# Shaping a nanobody against a YlxR domain-containing protein

The target was a bacterial YlxR domain-containing protein, possibly a single domain of it.

Target sequence: MTERRCIGCWQVKDRENLIKITAEHEHKNIVINPDSKTFGRAAYLCYNKSCIESAFKKGKLGKHLKANLPNELKGQLLDELRNS

Starting nanobody: EVQLVESGGGVVQPGGSLRLSCAASGFTVSKVDMYWYRQAAGIERELIASILGDGDTYYVDSVKGRFTISRDNSENTMYLQMNSLRAEDTGLYYCARDKYEVDDENYDDGDVNYYWGQGTLVTVSS

Computed backbone of the complex, before any changes:
């Protein structure tokens, strides 16, 4: 069983219960829940609004991914809550 | 080889202060994200504070305003200043280093396979 830490609440959860966000190595495109062939820096978030909001405070998510976050990203992450 | 050695634990009264140290070897403390965890008896380790490679700090709500994480790059040491200690702060305190250096191209921010120290015991008792 693989565990990861949520960047929002800093709690350790089963990986399968977390949103994965990856900044692709070559073009720094941000991919939500990528397939296994997406390489780059990754961070994880719980499927809840509070953790998603926390990840954007002080630019925390962008710092950890070393990437500029598109303006649409928070909305896209909140959309993941409806699909879980 | 990566090593982390905690010190500074002890017995202190409620309201008291302690300063924990985490002496690092085999890596440079400013090139990794580092953490303090604590573990009370019968409970899983819990994150309490972090200091990122760039110096930014984060705290869980239960310690915010009472604990301060810092580091001294010339001593290659991370610290935890604990003020206004409470009985619920009693536990074994661990320092930890992220598996990946901050510049690693395959950085996985959530990977919890950290390098761990041995722990230093803090007892808050009247």
């Amino acid at each position: 069983m693989t565990e990861r830490r949520c960047i929002g609440c800093w709690q350790v959860k089963d990986r399968e219960n977390l949103i994965k966000i990856t900044a692709e190595h070559e073009h720094k495109n941000i991919v939500i829940n990528p397939d296994s062939k997406t390489f780059g820096r990754a961070a994880y978030l719980c499927y809840n609004k509070s953790c998603i909001e926390s990840a954007f405070k002080k630019g925390k998510l962008g710092k950890h991914l070393k990437a500029n976050l598109p303006n649409e990203l928070k909305g896209q992450l909140l959309d993941e809550l409806r699909n879980s | 080889e990566v090593q982390l050695v905690e010190s500074g634990g002890g017995v202190v009264q409620p309201g008291g202060s302690l300063r924990l140290s985490c002496a690092a070897s085999g890596f440079t403390v400013s090139k990794v994200d580092m953490y303090w965890y604590r573990q009370a008896a019968g409970i899983e380790r819990e994150l309490i504070a972090s200091i990122l490679g760039d110096g930014d700090t984060y705290y869980v709500d239960s310690v915010k305003g009472r604990f301060t994480i810092s580091r001294d790059n010339s001593e290659n040491t991370m610290y935890l200043q604990m003020n206004s200690l409470r009985a619920e702060d009693t536990g074994l305190y661990y320092c930890a280093r992220d598996k990946y250096e901050v510049d690693d191209e395959n950085y996985d921010d959530g990977d919890v396979n950290y390098y761990w120290g041995q722990g230093t015991l803090v007892t808050v008792s009247s």

Every structure and binding outcome described here was predicted by computation, and nothing was measured.

## The CDR2 and CDR3 loops

The first candidate combined D56N in the binder's CDR2 with G110Y in CDR3. Its parent, the starting design, had no reliable placement on the target, so none of the original residues had assignable contacts. The candidate ranked worse and was also left unplaced.

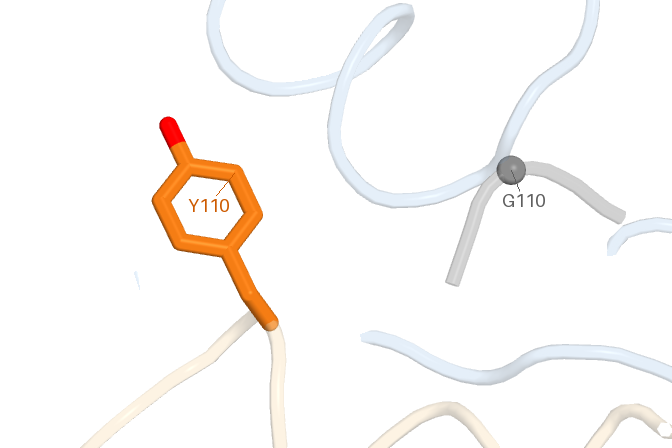
The G110Y change, with no target residue near enough to draw; close-ups show the old side chain in gray, the new in orange and target residues in blue. Throughout, dashed lines are the polar contacts of just the one model drawn; a bond that most other predictions lack is treated as absent in the text.

The second candidate exchanged two CDR3 aspartates for hydrophobic residues through D103W and D108I. It scored below the parent. Trading negative charge for nonpolar bulk produced no dependable binding geometry.

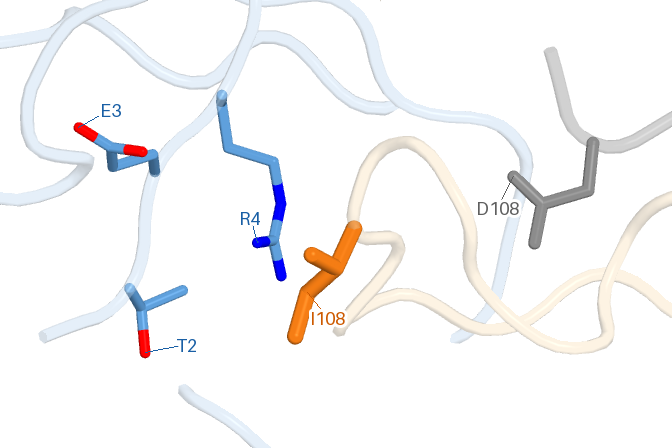
The D108I change beside target Thr2, Glu3 and Arg4.

Next, E105D shortened an acidic side chain in CDR3, while G110F and V112L enlarged two other residues. This candidate came out behind, with a position too uncertain to suggest why.

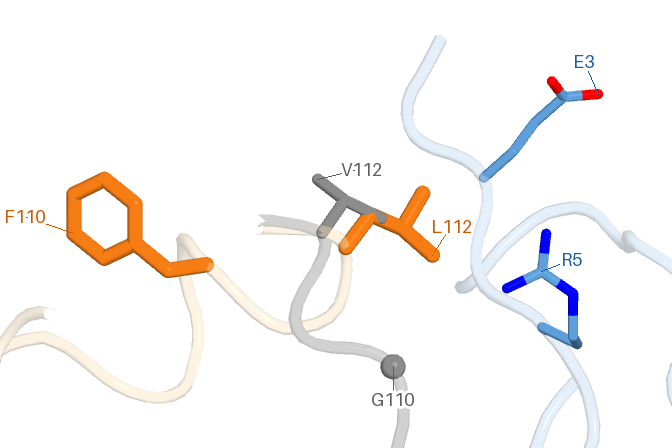
G110F and V112L, with target Glu3 and Arg5.

E105W and G110N put an indole and a small amide into the same loop. The pair was predicted to bind more weakly than the parent, again without trustworthy contacts to interpret.

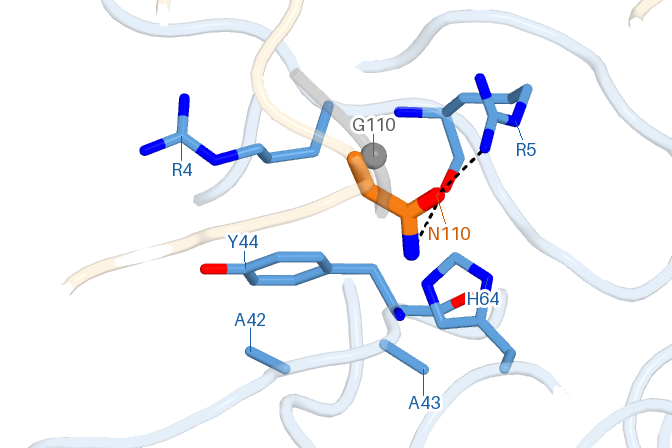
G110N among target Arg4, Arg5, Ala42, Ala43, Tyr44 and His64.

Another CDR3 candidate carried V102I, G110L and V112P. It ranked worse and found no settled placement, so the starting design remained the parent.

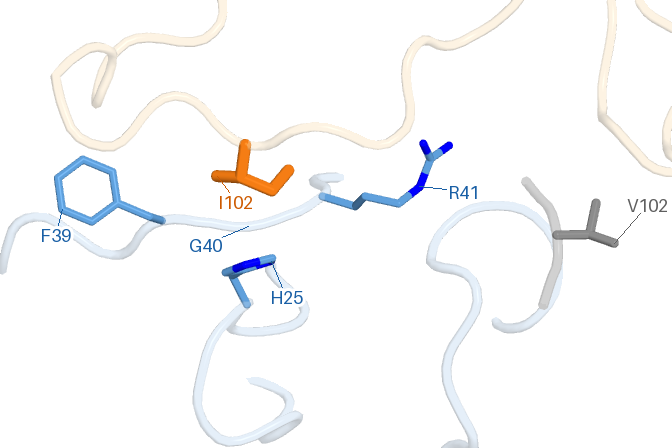
V102I near target His25, Phe39, Gly40 and Arg41.

S50Y replaced a small CDR2 serine, which likewise had no assignable contacts, with tyrosine. The candidate ranked better and became the parent. The complex was now well defined, with binder Tyr50 lying against target Trp10 and His64 and hydrogen bonding to the histidine. A large ring tipped with a hydroxyl probably reached aromatic partners that serine was too short to engage.

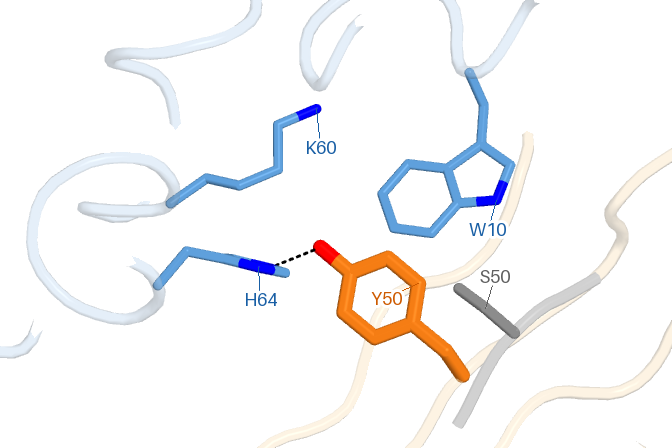
S50Y with target Trp10, Lys60 and His64.

## Around the target's Arg4, Arg5 and Lys63

D109P altered a binder aspartate with many partners. Asp109 had formed a salt bridge with target Arg5, hydrogen bonds involving the backbone with Arg5 and Ala42, and a hydrogen bond to His64, while resting against Ala43 and His64. The candidate scored far below the Tyr50 parent and could not be placed reliably. Proline lacks both a carboxylate and a backbone NH, and this parent may have depended on the bonds those groups can make.

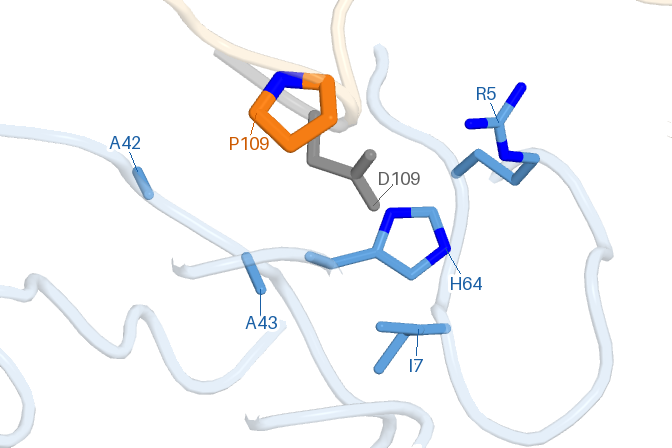
D109P amid target Arg5, Ile7, Ala42, Ala43 and His64.

Y107I and D108L changed the preceding residues. Binder Tyr107 had leaned on target Arg41 and paired its backbone with Ala42. Binder Asp108 had contacted target Arg4 through a salt bridge and Tyr44 through a hydrogen bond. Predicted binding was far weaker, and no clear arrangement emerged. Leucine cannot reproduce the aspartate's polar bonds, though losing the tyrosine ring may also have mattered.

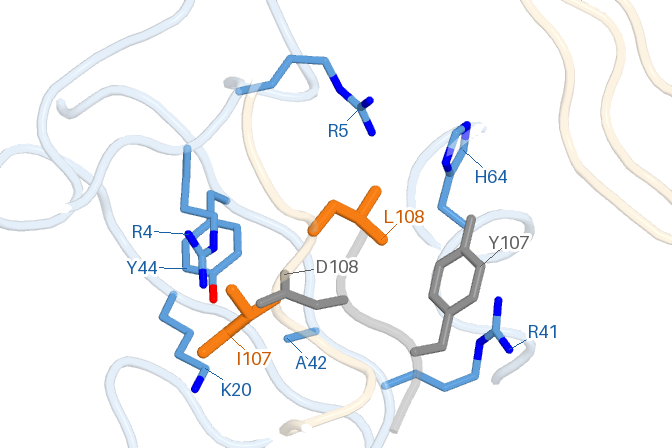
Y107I and D108L, with target residues including Arg4, Arg41, Ala42 and Tyr44.

D56Y, G110Y and Y114D came together. In the parent, Asp56 had a salt bridge to target Lys63, Gly110 shared a main-chain hydrogen bond with target Arg5, and Tyr114 hydrogen bonded to that same arginine. The candidate came out far behind, with its placement unresolved. Lost polar bonds or crowding at the former glycine were plausible causes that could not be separated.

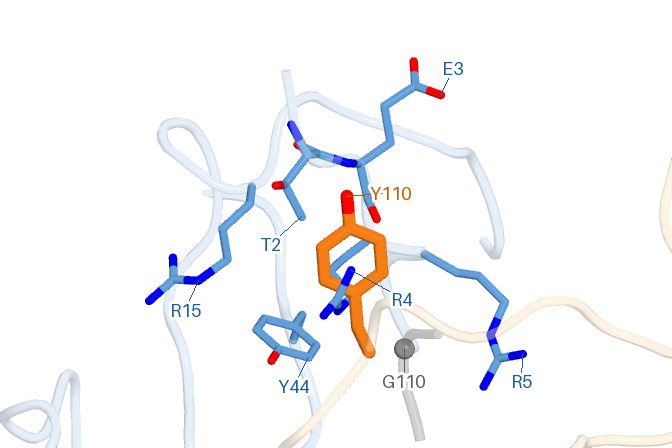
G110Y with target Thr2, Glu3, Arg4, Arg5, Arg15 and Tyr44.

Y114E alone replaced the binder tyrosine that hydrogen bonded to target Arg5. It ranked far worse, and the complex lost its definition. Although glutamate can pair with arginine, its reach and shape differ from tyrosine's, and opposite charge apparently did not suffice here.

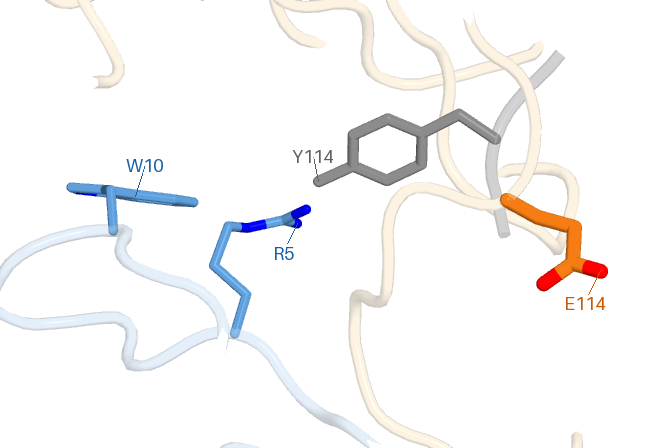
Y114E beside target Arg5 and Trp10.

D54F and Y114R changed binder Asp54, which only grazed target Lys63, and Tyr114, the partner of target Arg5. The candidate scored below the parent and had no dependable placement. Repulsion between the arginines was one possible cause, but the phenylalanine's share was unknown.

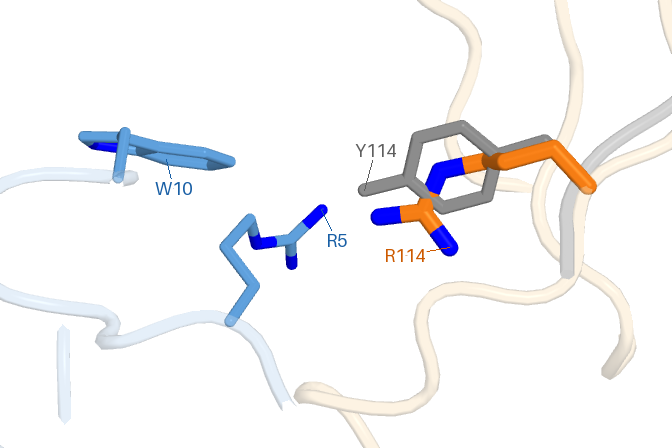
Y114R beside target Arg5 and Trp10.

## The target's Trp10 and Val12 and their surroundings

Y50S with Y114L replaced two binder tyrosines, the first contacting target Trp10 and His64 and the second bonded to target Arg5. The candidate was predicted to bind more weakly. Its position became uncertain, as in the earlier Ser50 designs, so the loss could not be assigned to leucine in particular.

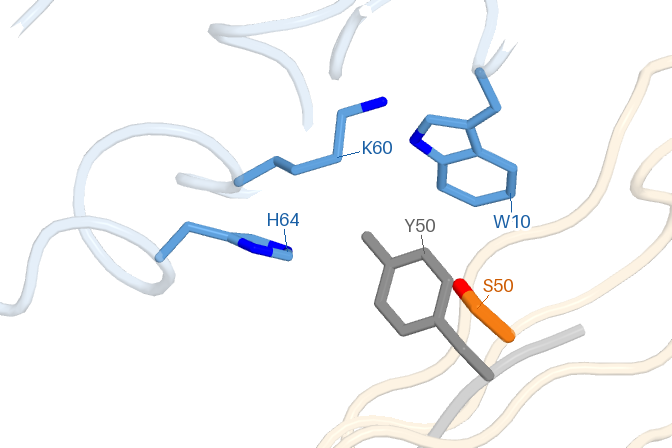
Y50S with target Trp10, Lys60 and His64.

D33N neutralized a CDR1 residue with no consistent target contact, and V112P replaced a CDR3 valine that lay against target Arg5. The pair came out ahead, and both changes were carried forward. Binder Asn33 still had no regular partner, whereas Pro112 sat against target Glu3 and Val12. Proline may have stiffened the loop in a shape suited to those strands, but an indirect effect of Asn33 was also possible. V112P had appeared in a losing candidate earlier, so it was no guarantee of improvement.

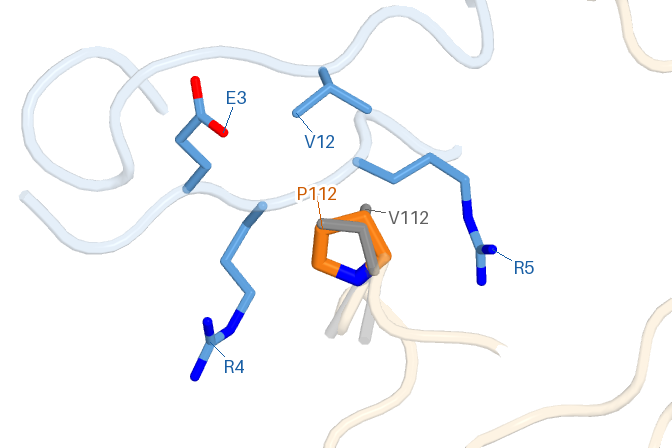
V112P with target Glu3, Arg4, Arg5 and Val12.

Y58E and P112Y were made on this new parent, where Tyr58 rested on target Lys58 and Lys60, and Pro112 on target Glu3 and Val12. The candidate ranked far worse. Binder Glu58 formed a salt bridge with target Lys58, Tyr112 kept only the Val12 contact, and binder Asp104 gained a backbone hydrogen bond to target Arg41. However, binder Tyr50 lost its hold on target His64, and binder Thr57 lost its backbone bond to target Lys58. The new polar bonds probably failed to repay this wider loss of fit.

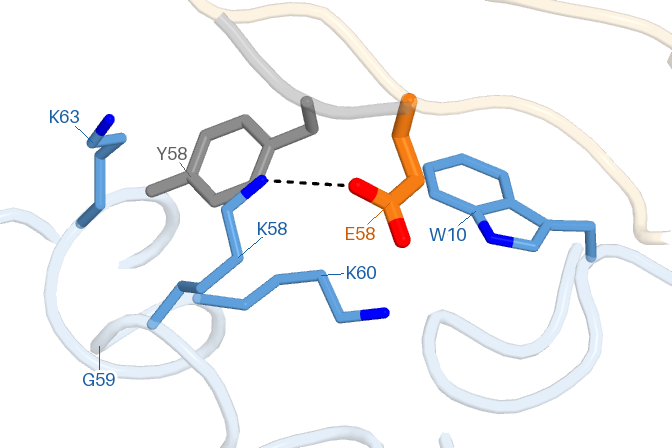
Y58E among target Trp10, Lys58, Gly59, Lys60 and Lys63.

Y50S was then made alone, removing the binder ring that spanned target Trp10 and His64. Predicted binding was far weaker. Ser50 only brushed Trp10 and no longer reached His64, although binder Asp104 again gained a backbone bond to target Arg41. This single change isolated the tyrosine's value in this parent, which likely came from its aromatic packing and hydrogen bond.

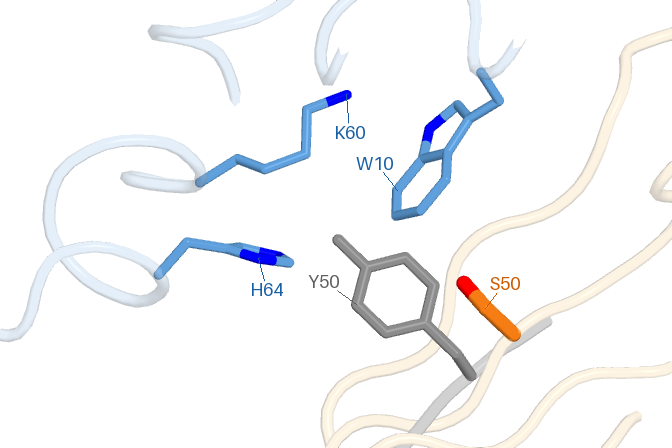
The single Y50S change near target Trp10, Lys60 and His64.

Y50K, Y58N and Y114D replaced three binder tyrosines with charged or polar residues. On the target, the first had touched Trp10 and His64, the second Lys58 and Lys60, and the third Arg5. The candidate fell far behind in the prediction and had no credible placement. Losing so much ring surface was a likely cause, and a new lysine may have been unwelcome on this basic face.

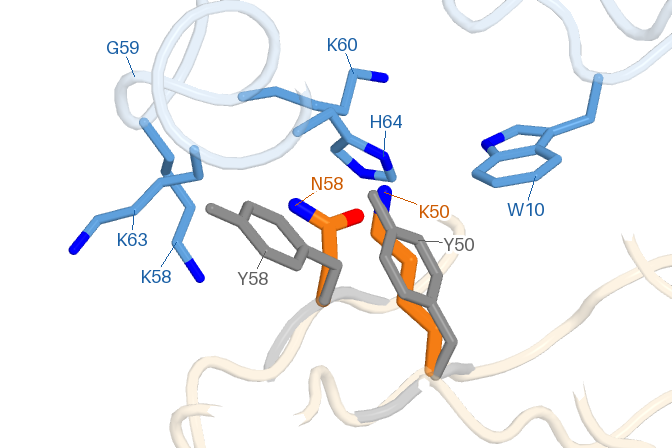
Y50K and Y58N, with target residues including Trp10, Lys58, Lys60 and His64.

## Where the loops meet the target's Trp10, Lys63 and His64

Y50S and D109P were next combined. Binder Tyr50 had engaged target Trp10 and His64, while binder Asp109 had hydrogen bonded to target Arg5, Ala42 and His64 and touched Ala43. The candidate scored above the parent and replaced it, even though each change alone had ranked far worse.

The nanobody shifted on the target. Ser50 only skimmed target Trp10, but Pro109 now lay against both Trp10 and His64 and kept a backbone hydrogen bond to target Arg5. Binder Tyr35 exchanged its packing against Trp10 for a hydrogen bond and settled against Arg5. Binder Leu52 gained contact with Trp10 as Leu47 lost it, and binder Asp56 lost its salt bridge to target Lys63.

Proline seems to have taken over the aromatic partners that tyrosine had vacated. Because the earlier D109P candidate also lacked Asn33 and Pro112, the reversal could not be credited to Ser50 alone.

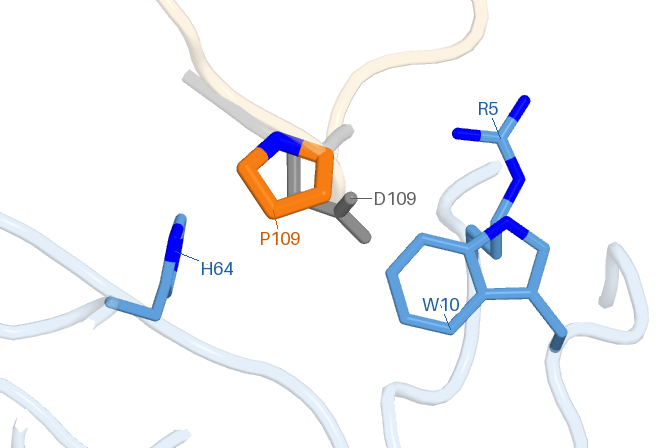
D109P with target Arg5, Trp10 and His64.

Y35N, S50Y and Y114L followed. In the parent, Tyr35 of CDR1 hydrogen bonded to target Arg5 and Trp10, Ser50 hardly reached Trp10, and Tyr114 hydrogen bonded to Arg5. Both tyrosines also pressed against that arginine. The candidate was predicted to bind more tightly and became the parent.

The binder moved again. Its Asn35 kept the hydrogen bond to target Trp10, its Tyr50 lay against Trp10 and bonded to target Lys60, and its Leu114 made only glancing contact with Arg5. Binder Leu47 regained Trp10, Leu52 met target His64, and Asp54 formed a salt bridge with target Lys63. In exchange, binder Asp56 lost a salt bridge to target Lys58, and binder Tyr58 left target Cys9 and Trp10. Smaller residues at 35 and 114 may have let Tyr50 and Pro109 fit together, though none of these changes was tested alone on this parent.

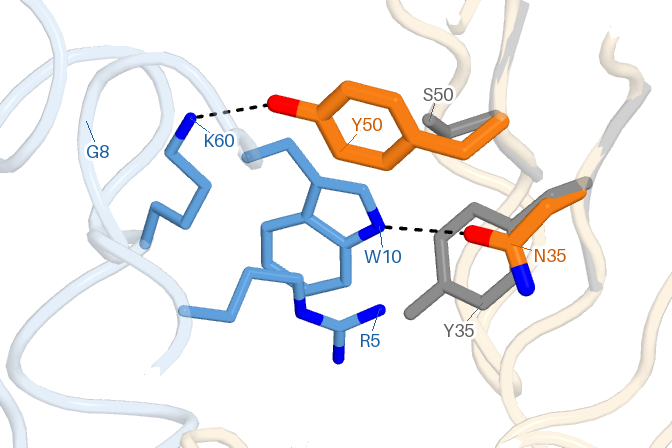
Y35N and S50Y with target Arg5, Gly8, Trp10 and Lys60.

D54N converted the binder aspartate that touched and formed a salt bridge with target Lys63 into a neutral amide. The candidate ranked worse and was not kept. Asn54 scarcely contacted Lys63, although binder Leu52 gained a contact with target Lys60. Since aspartate and asparagine are similar in size, the missing charge was the likeliest cause.

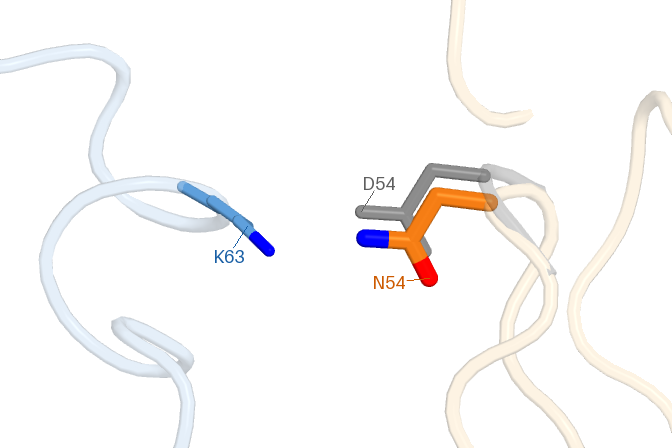
D54N beside target Lys63.

## The interface as a whole

The best design was the one produced by Y35N, S50Y and Y114L. It differed from the start by D33N, Y35N, S50Y, D109P, V112P and Y114L, ranked far better than the start, and had a confidently predicted interface.

Final nanobody: EVQLVESGGGVVQPGGSLRLSCAASGFTVSKVNMNWYRQAAGIERELIAYILGDGDTYYVDSVKGRFTISRDNSENTMYLQMNSLRAEDTGLYYCARDKYEVDDENYDPGDPNLYWGQGTLVTVSS

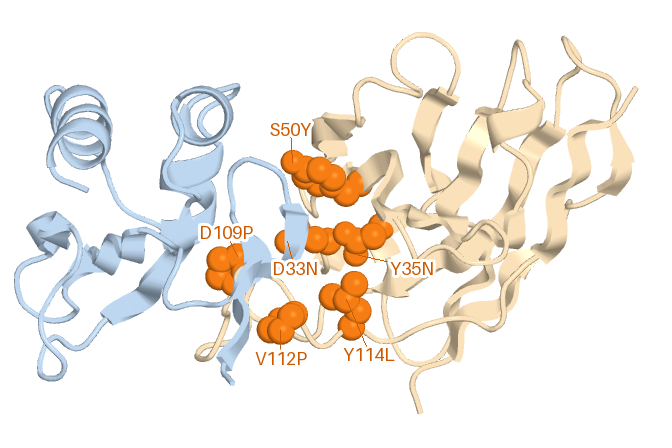
The whole final complex, with the target in pale blue, the binder in pale orange and side chains that differ from the start as orange spheres.

The predictions favored aromatic and nonpolar cover for target Trp10 and His64. Binder Leu47, Tyr50 and Leu52 surrounded the tryptophan, with Asn35 supplying a hydrogen bond, while Leu52, Tyr107 and Pro109 met the histidine. The target's basic residues were matched by both acids and a ring: binder Asp54 and Asp56 paired with target Lys63, binder Asp98 paired with target Arg5, and binder Tyr58 lay along target Lys58 and Lys60.

In CDR3, the favored design used compact residues along the target's strands. Binder Pro109 and Gly110 made backbone hydrogen bonds to target Arg5, and Pro112 fitted against target Glu3 and Val12. Further backbone bonds linked binder Thr57, Val102 and Tyr107 to target Lys58, Lys66 and Arg41, respectively.

The predictions argued against charged residues at binder position 114 and against neutralizing Asp54 once it had a salt bridge. Candidates that replaced Tyr58 or Gly110 also ranked worse, though always with other changes present. Tyrosine was generally preferred at 50, and its removal came out ahead only when proline arrived at 109, so those two positions were best judged together.